# Fitting a minibinder to the strand edge of a HIT domain-containing protein

An exposed β-strand offers backbone groups that need hydrogen-bond partners, while the side chains around it make their own demands. On this target, a HIT domain-containing protein, such a strand lies beside a helix bearing both nonpolar and charged residues, and a binder has to suit them all at once.

Target sequence: MIQSPNDFSLDPRLAGDTIPLGDFPLSRVLMMDECRYPWVILVPRRDRLIELTDLSEAETETLWGELRQTSAAIASLGTKLNVGALGNVVAQLHIHVIARTPGDPAWPGPVWGHSPRQPWPDAQARDARAAELRARLGLAAATK

Starting minibinder: SQLFKVIKFMLKFILKYIKDLDKDKDSGLEFLFPYDKKKKGNVLRMTLDYNKESKTYKIKLSKFKLKN

Folding the sequences together gives this model.
Amino acid sequence: MIQSPNDFSLDPRLAGDTIPLGDFPLSRVLMMDECRYPWVILVPRRDRLIELTDLSEAETETLWGELRQTSAAIASLGTKLNVGALGNVVAQLHIHVIARTPGDPAWPGPVWGHSPRQPWPDAQARDARAAELRARLGLAAATK
Amino acid sequence: SQLFKVIKFMLKFILKYIKDLDKDKDSGLEFLFPYDKKKKGNVLRMTLDYNKESKTYKIKLSKFKLKN
Repeated sequence: MIQSPNDFSLDPRLAGDTIPLGDFPLSRVLMMDECRYPWVILVPRRDRLIELTDLSEAETETLWGELRQTSAAIASLGTKLNVGALGNVVAQLHIHVIARTPGDPAWPGPVWGHSPRQPWPDAQARDARAAELRARLGLAAATK
Repeated sequence: SQLFKVIKFMLKFILKYIKDLDKDKDSGLEFLFPYDKKKKGNVLRMTLDYNKESKTYKIKLSKFKLKN
């Protein structure tokens, strides 16, 4: 299947594990469906992006601002932030921003590779968390 | 190289993070980014830890292997 040059398509595996929060100027913003950690993912809406170094200088500056905004929005949900772009399973470039707290299940190690994802058991609670994150990120306020 | 570009990105983010952090609280940041396309799980790990009591910043850079 060939997409038009202006289409962005989110990898089905990312889409299947996440709840969409909205869009920043560059990135699609997702919440990982994971109840143990506050976890946001930024996916730059550019074709053929595999690694962070594939971005132009201008795109890198935009992404940096979006990561800073995301970090500021969720920092108070933990005491430490983990930021990463690993690409081992899903090659499409996506950057994780995760709020960590001492004693959380993977502490003190990285979340990646620690244990299987633990989806929210209650969709209403999941969607309430998504709404909270959307508001913190300024996405709900910008929907007008 | 990819390694240098990743390190530059990490450092730029950390310097801005330091400017914005609340100096009355302990805080930390950990980056994990791949540097080797051939070896799955091989990442650069860069950490920043700020200690409010000593007013110190510790930055560490290392290779790290994630378990699959």

The 68-residue binder pairs its first strand with the target's strand from Leu81 to Ala85, and lays its first helix against the target's Glu61, Trp64, Leu67 and Arg68. All structures and binding effects here are computed predictions, not experimental findings. Each trial modifies the baseline, meaning the best design so far.

## The paired strands and neighboring helices

In trial 1, the G28P/L29H/F64Y variant is predicted to bind less well than the baseline. Originally, binder Gly28 hydrogen-bonds to the backbone of target Leu81, Leu29 rests on target Leu81 and Val83, and Phe64, in the third strand, meets target Pro110. The variant cannot be placed reliably, so its contacts are unknown. Proline's lack of a backbone NH and histidine's polarity are both plausible causes.

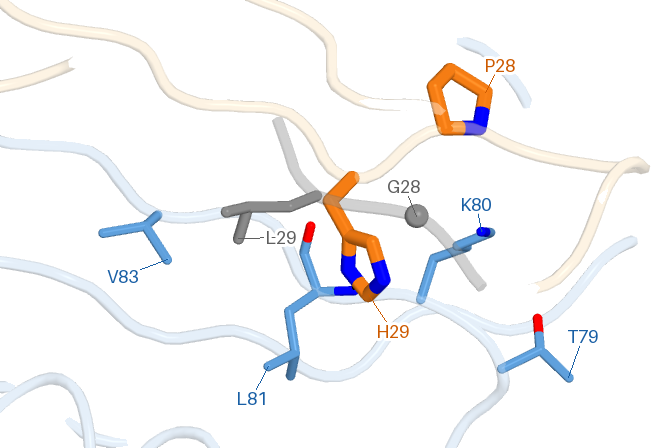
Binder substitutions G28P/L29H near target Thr79, Lys80, Leu81 and Val83, with old side chains gray, new ones orange and target residues blue. Each close-up shows one of several predicted models, with close polar atoms joined by dashes; a bond that most other predictions lack is treated as absent in the text.

In trial 2, the binder bearing K16E/L29I is predicted to outperform the baseline. On the binder's helix, Lys16 lies against target Trp64, whereas Glu16 forms a salt bridge with target Arg68. Binder Ile29 keeps leucine's nonpolar partners, though Glu30 loses its hydrogen bond to target Asn82. The new charge pair may help, as may isoleucine's preference for strands, but their effects cannot be separated. Both are carried forward.

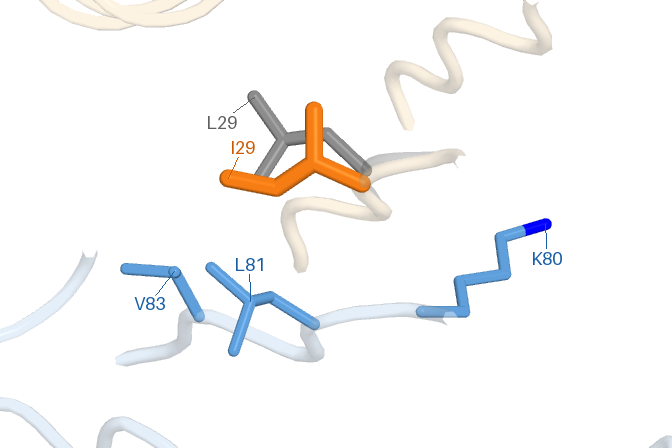
Binder substitution L29I beside target Lys80, Leu81 and Val83.

For the binder carrying K12L/E30D/F64P in trial 3, predicted association is about on par with the baseline. Binder position 12 gives up its salt bridge to target Glu61 and its contact with Trp64, and binder position 64 leaves target Pro110. Asp30 preserves the backbone pairing. New contacts, including those of binder Phe31 and Phe33 with target Trp64, may offset the losses. The baseline stands.

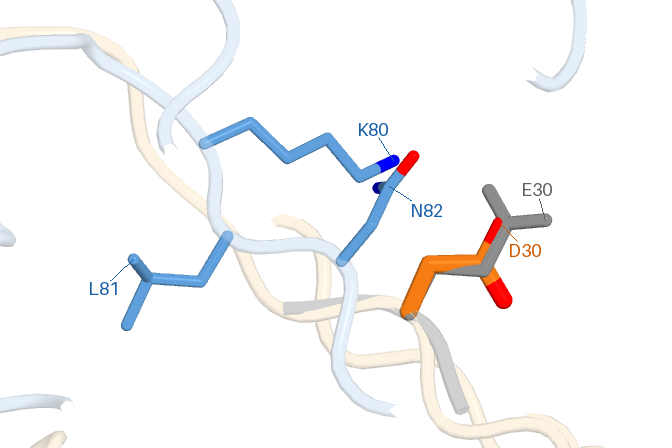
Binder substitution E30D opposite target Lys80, Leu81 and Asn82.

Trial 4 makes F13L, and the predicted consequence for complex formation is a gain. On the binder's helix, Phe13 touches target Trp64, Leu67 and Ser71, while Leu13 keeps only Trp64 and Leu67. The smaller side chain probably fits this nonpolar patch more comfortably. Elsewhere, binder Lys40 gains a salt bridge to target Glu51 as Lys12 loses its bridge to target Glu61. Leu13 joins the baseline.

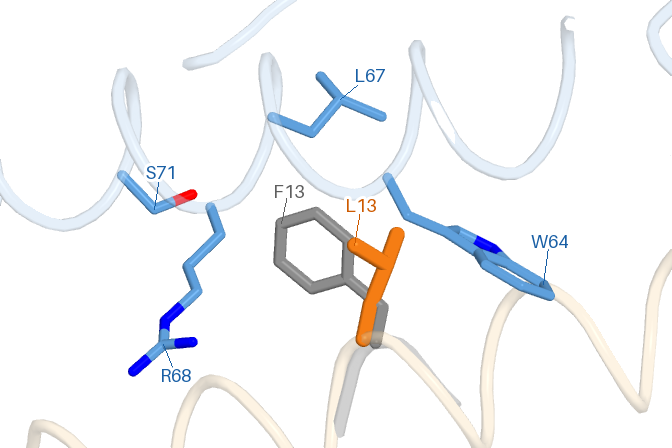
Binder substitution F13L among target Trp64, Leu67, Arg68 and Ser71.

With K12F/G28E/F64M introduced in trial 5, predicted affinity falls sharply. In the baseline, binder Lys12 touches target Trp64, Phe64 touches target Pro110, and Gly28 pairs with the backbone of target Thr79 and Leu81. No trustworthy arrangement emerges for the variant. Since positions 12 and 64 tolerate other changes in trial 3, suspicion falls on Glu28, which may crowd a spot suited to glycine.

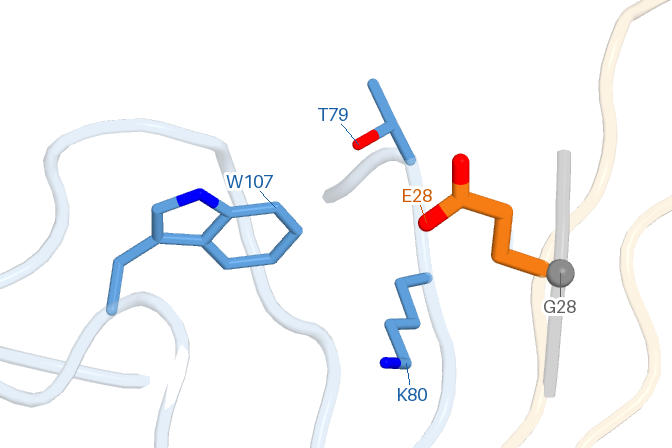
Binder substitution G28E near target Thr79, Lys80 and Trp107.

## The binder's first strand and flanking loops

In trial 6, the F31M variant's modelled binding roughly parallels the baseline. Binder Phe31 sits against target Val83, which Met31 only grazes. The aromatic contact therefore seems to contribute little, and the baseline is unchanged.

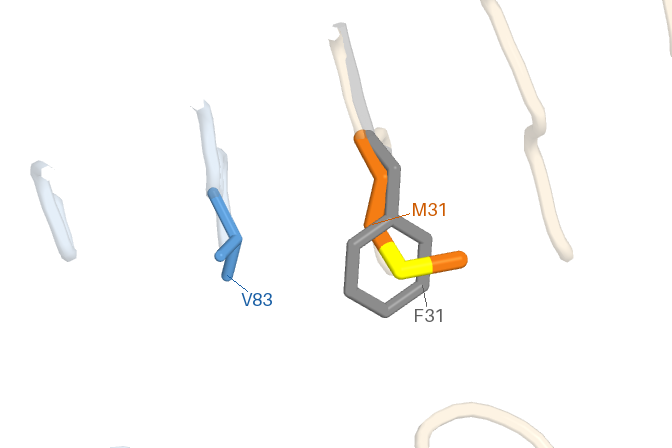
Binder substitution F31M next to target Val83.

In trial 7, the binder bearing F31M/P34S/G41N is predicted to outperform the baseline. Binder Pro34 simply rests on target Ala85. Serine, which has the backbone NH that proline lacks, pairs with that residue's backbone and also hydrogen-bonds to the backbone of target Leu86. In the following binder loop, Asn41 hydrogen-bonds to target Asn88, which glycine hardly reaches. Because F31M alone changes little, the gain probably comes from Ser34, Asn41 or both. All three substitutions are kept.

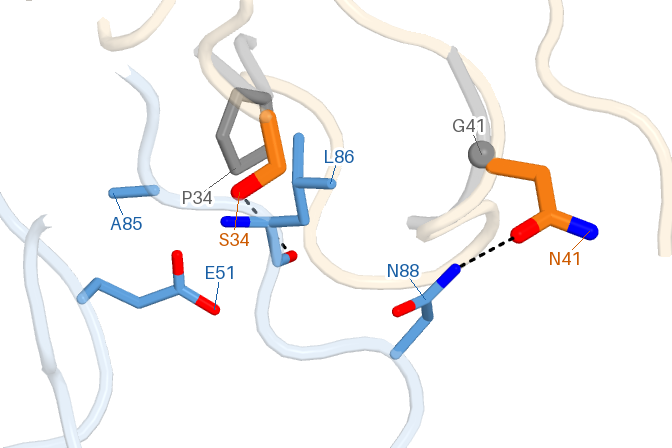
Binder substitutions P34S/G41N with target Glu51, Ala85, Leu86 and Asn88.

For the binder carrying I29R/F33S in trial 8, computed association is strongly disfavored relative to the baseline. Binder Ile29 normally covers target Leu81 and Val83, while Phe33 spreads over target Leu52, Val83, Gly84 and Ala85. The variant's position on the target is uncertain, but putting a charge on one nonpolar patch and uncovering the other could explain the loss.

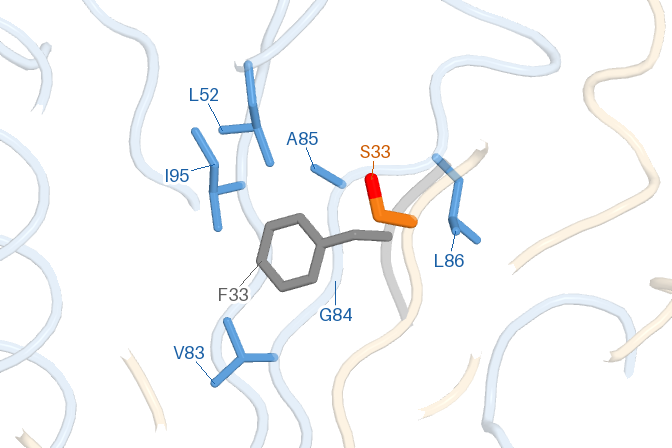
Binder substitution F33S with target Leu52, Val83, Gly84, Ala85, Leu86 and Ile95.

Trial 9 makes D26G/K40F, and the predicted consequence is a large loss of binding. Both binder loop positions keep their contacts: residue 26 still brushes target Thr79, and residue 40 still lies against target Asn88. The contacts do not explain this result, and neither substitution is kept.

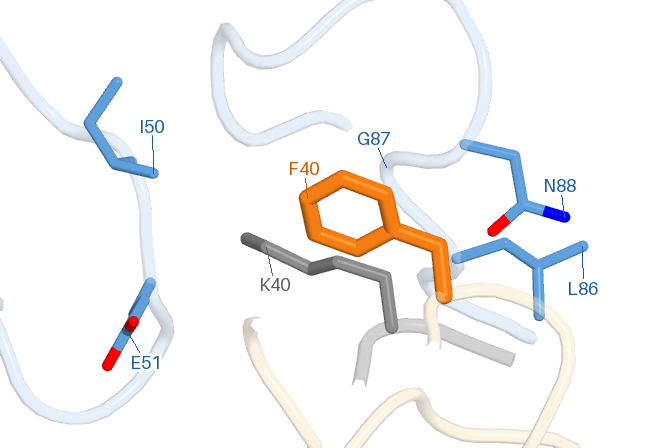
Binder substitution K40F near target Ile50, Glu51, Leu86, Gly87 and Asn88.

## The nonpolar face and its polar border

With F9Y/F33K introduced in trial 10, predicted affinity drops steeply. On the binder's helix, Phe9 nestles among target Leu52, Thr60, Leu63, Trp64 and Leu67. Tyr9 hydrogen-bonds to that threonine but loses the leucines. Binder Lys33 forms a salt bridge with target Glu51 but leaves Val83 and Gly84, and binder Asn41 loses its hydrogen bond. The new polar interactions apparently cannot repay the lost packing, although neither substitution can be blamed alone.

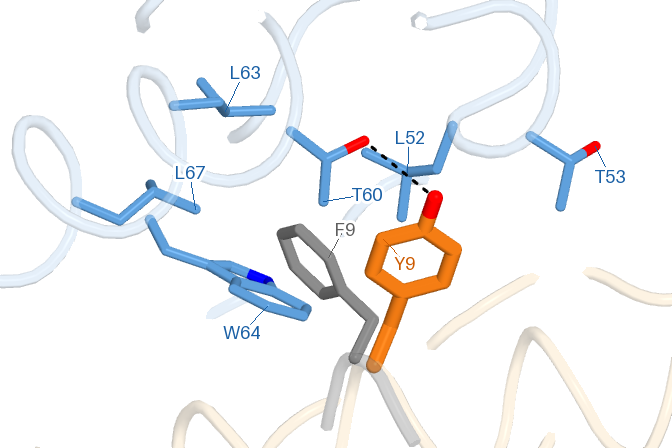
Binder substitution F9Y among target Leu52, Thr53, Thr60, Leu63, Trp64 and Leu67.

In trial 11, the K12I/E30Y variant's predicted binding roughly matches the baseline. Binder Ile12 retains contact with target Trp64 but cannot form the salt bridge to target Glu61 that Lys12 makes in this baseline. Binder Tyr30 keeps the strand pairing and adds packing and a hydrogen bond with target Lys80. These changes may cancel, or each may matter little. Neither is adopted.

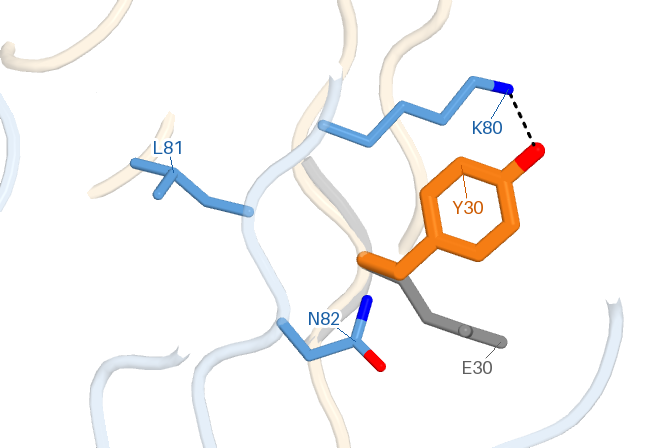
Binder substitution E30Y opposite target Lys80, Leu81 and Asn82.

In trial 12, the binder bearing E30Q/F33Y is expected to underperform the baseline. Binder Gln30 pairs with the target backbone just as glutamate does. Tyr33 hydrogen-bonds to target Glu51 but loses target Val83 and Gly84. Given the tolerance of position 30 so far, tyrosine is the likelier cause, perhaps because accommodating its hydroxyl shifts the ring.

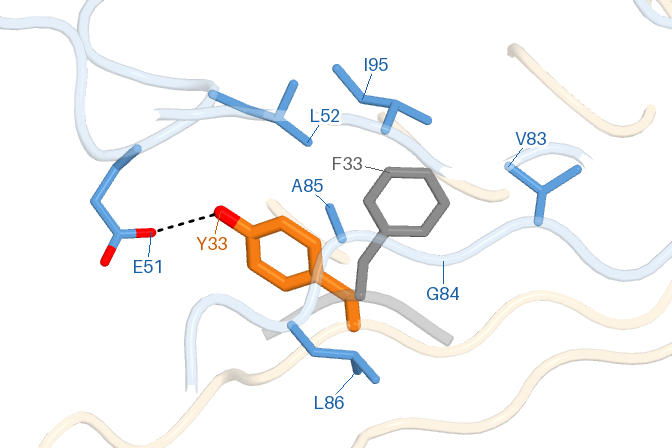
Binder substitution F33Y with target Glu51, Leu52, Val83, Gly84 and Ala85.

For the binder carrying D20Y/E30Y/K40R in trial 13, modelled association is disfavored relative to the baseline. Binder Tyr20 replaces aspartate's salt bridge to target Arg68 with a hydrogen bond. Binder Glu16 also loses its bridge to that arginine, and Leu13 leaves target Leu67. Meanwhile, Tyr30 touches target Asn82, and Arg40 trades target Asn88 for a salt bridge to Glu51 and contacts with Leu86 and Gly87. The losses along the helix plausibly outweigh these additions.

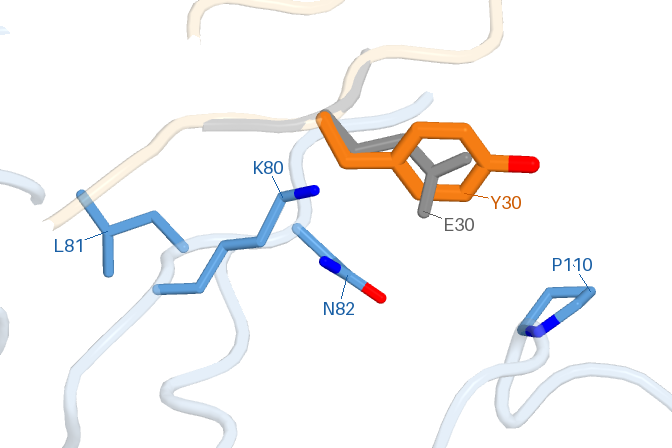
Binder substitution E30Y with target Lys80, Leu81, Asn82 and Pro110.

With I29K introduced in trial 14, computed affinity falls far below the baseline. Binder Lys29 still touches target Leu81 but no longer Val83, and binder Tyr17 shifts from target Leu81 to Ser71. This single substitution isolates the importance of position 29. Lysine probably pays to shed water in a nonpolar setting, an inference consistent with the earlier histidine and arginine variants.

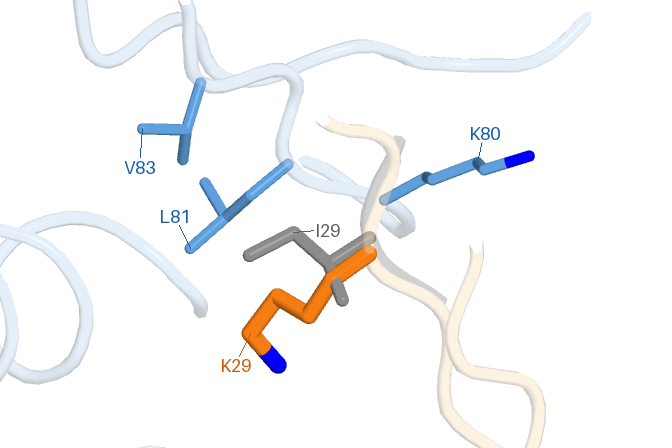
Binder substitution I29K beside target Lys80, Leu81 and Val83.

## Around the target's Trp64 and Arg68

Trial 15 makes E16L/F33H, with essentially no predicted difference in complex formation. Binder Leu16 forfeits the salt bridge but lies against both Trp64 and Arg68 of the target. His33 keeps target Leu52 and Ala85 while losing Val83 and Gly84, and binder Met31 now settles onto that valine. This added packing may compensate, and histidine's compact ring may fit better than tyrosine's. The baseline stays.

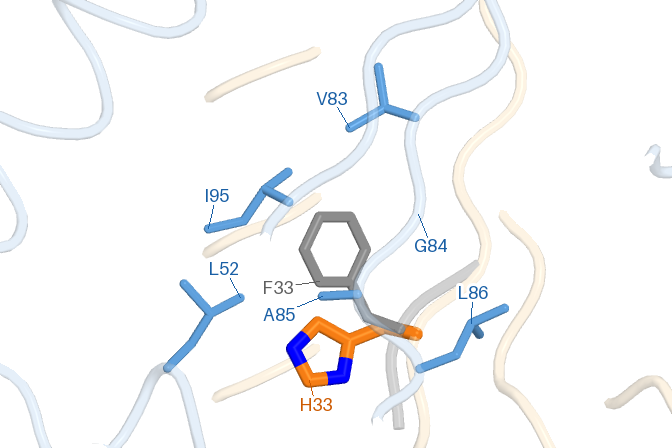
Binder substitution F33H with target Leu52, Val83, Gly84, Ala85, Leu86 and Ile95.

In trial 16, the K8R/K19M variant is predicted to bind better than the baseline. Both positions lie on the binder's helix. Residue 8 scarcely reaches target Trp64, whether lysine or arginine. Lys19, however, holds a positive charge close to target Arg68, while neutral Met19 only skims it. Relief of repulsion is the likeliest explanation, although the substitutions are not tested separately. Both are kept.

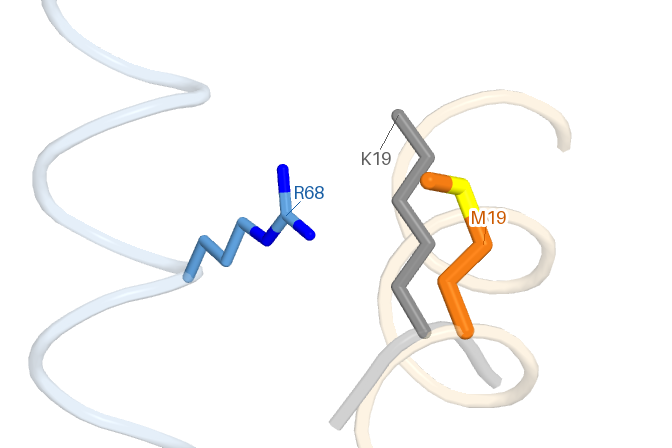
Binder substitution K19M near target Arg68.

## The whole interface

The best design carries K8R/F13L/K16E/K19M/L29I/F31M/P34S/G41N. It is predicted to bind far better than the starting design, and its interface is modelled with confidence.

Final sequence: SQLFKVIRFMLKLILEYIMDLDKDKDSGIEMLFSYDKKKKNNVLRMTLDYNKESKTYKIKLSKFKLKN

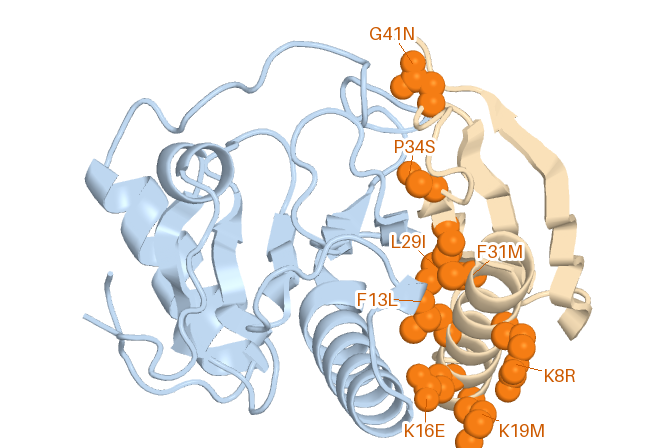
The final complex, with the target pale blue, the binder pale orange and side chains that differ from the start as orange spheres.

Along the strand, the predictions favor a binder whose residues 28, 30, 32 and 34 pair with the target backbone from Thr79 to Ala85. Glycine is the safest choice at 28, while the side chain at 30 appears adaptable. Ser34 and Asn41, favored together, extend hydrogen bonding into the target's loop.

For packing, the predictions favor an aliphatic residue such as isoleucine at binder position 29, and leucine over phenylalanine at 13. Phenylalanine is the best-supported choice at 9 and 33, although His33 is tolerated alongside Leu16. Near target Arg68, they favor aspartate at binder position 20, an uncharged residue at 19, and glutamate or possibly leucine at 16.

The changes to avoid are positive charge at position 29 or beside target Arg68 and, less certainly, replacing Gly28 or trading the packing of Phe9 and Phe33 for polar contacts. The loop pair D26G/K40F is also strongly disfavored, a reminder that preserving contacts does not guarantee preserving predicted affinity.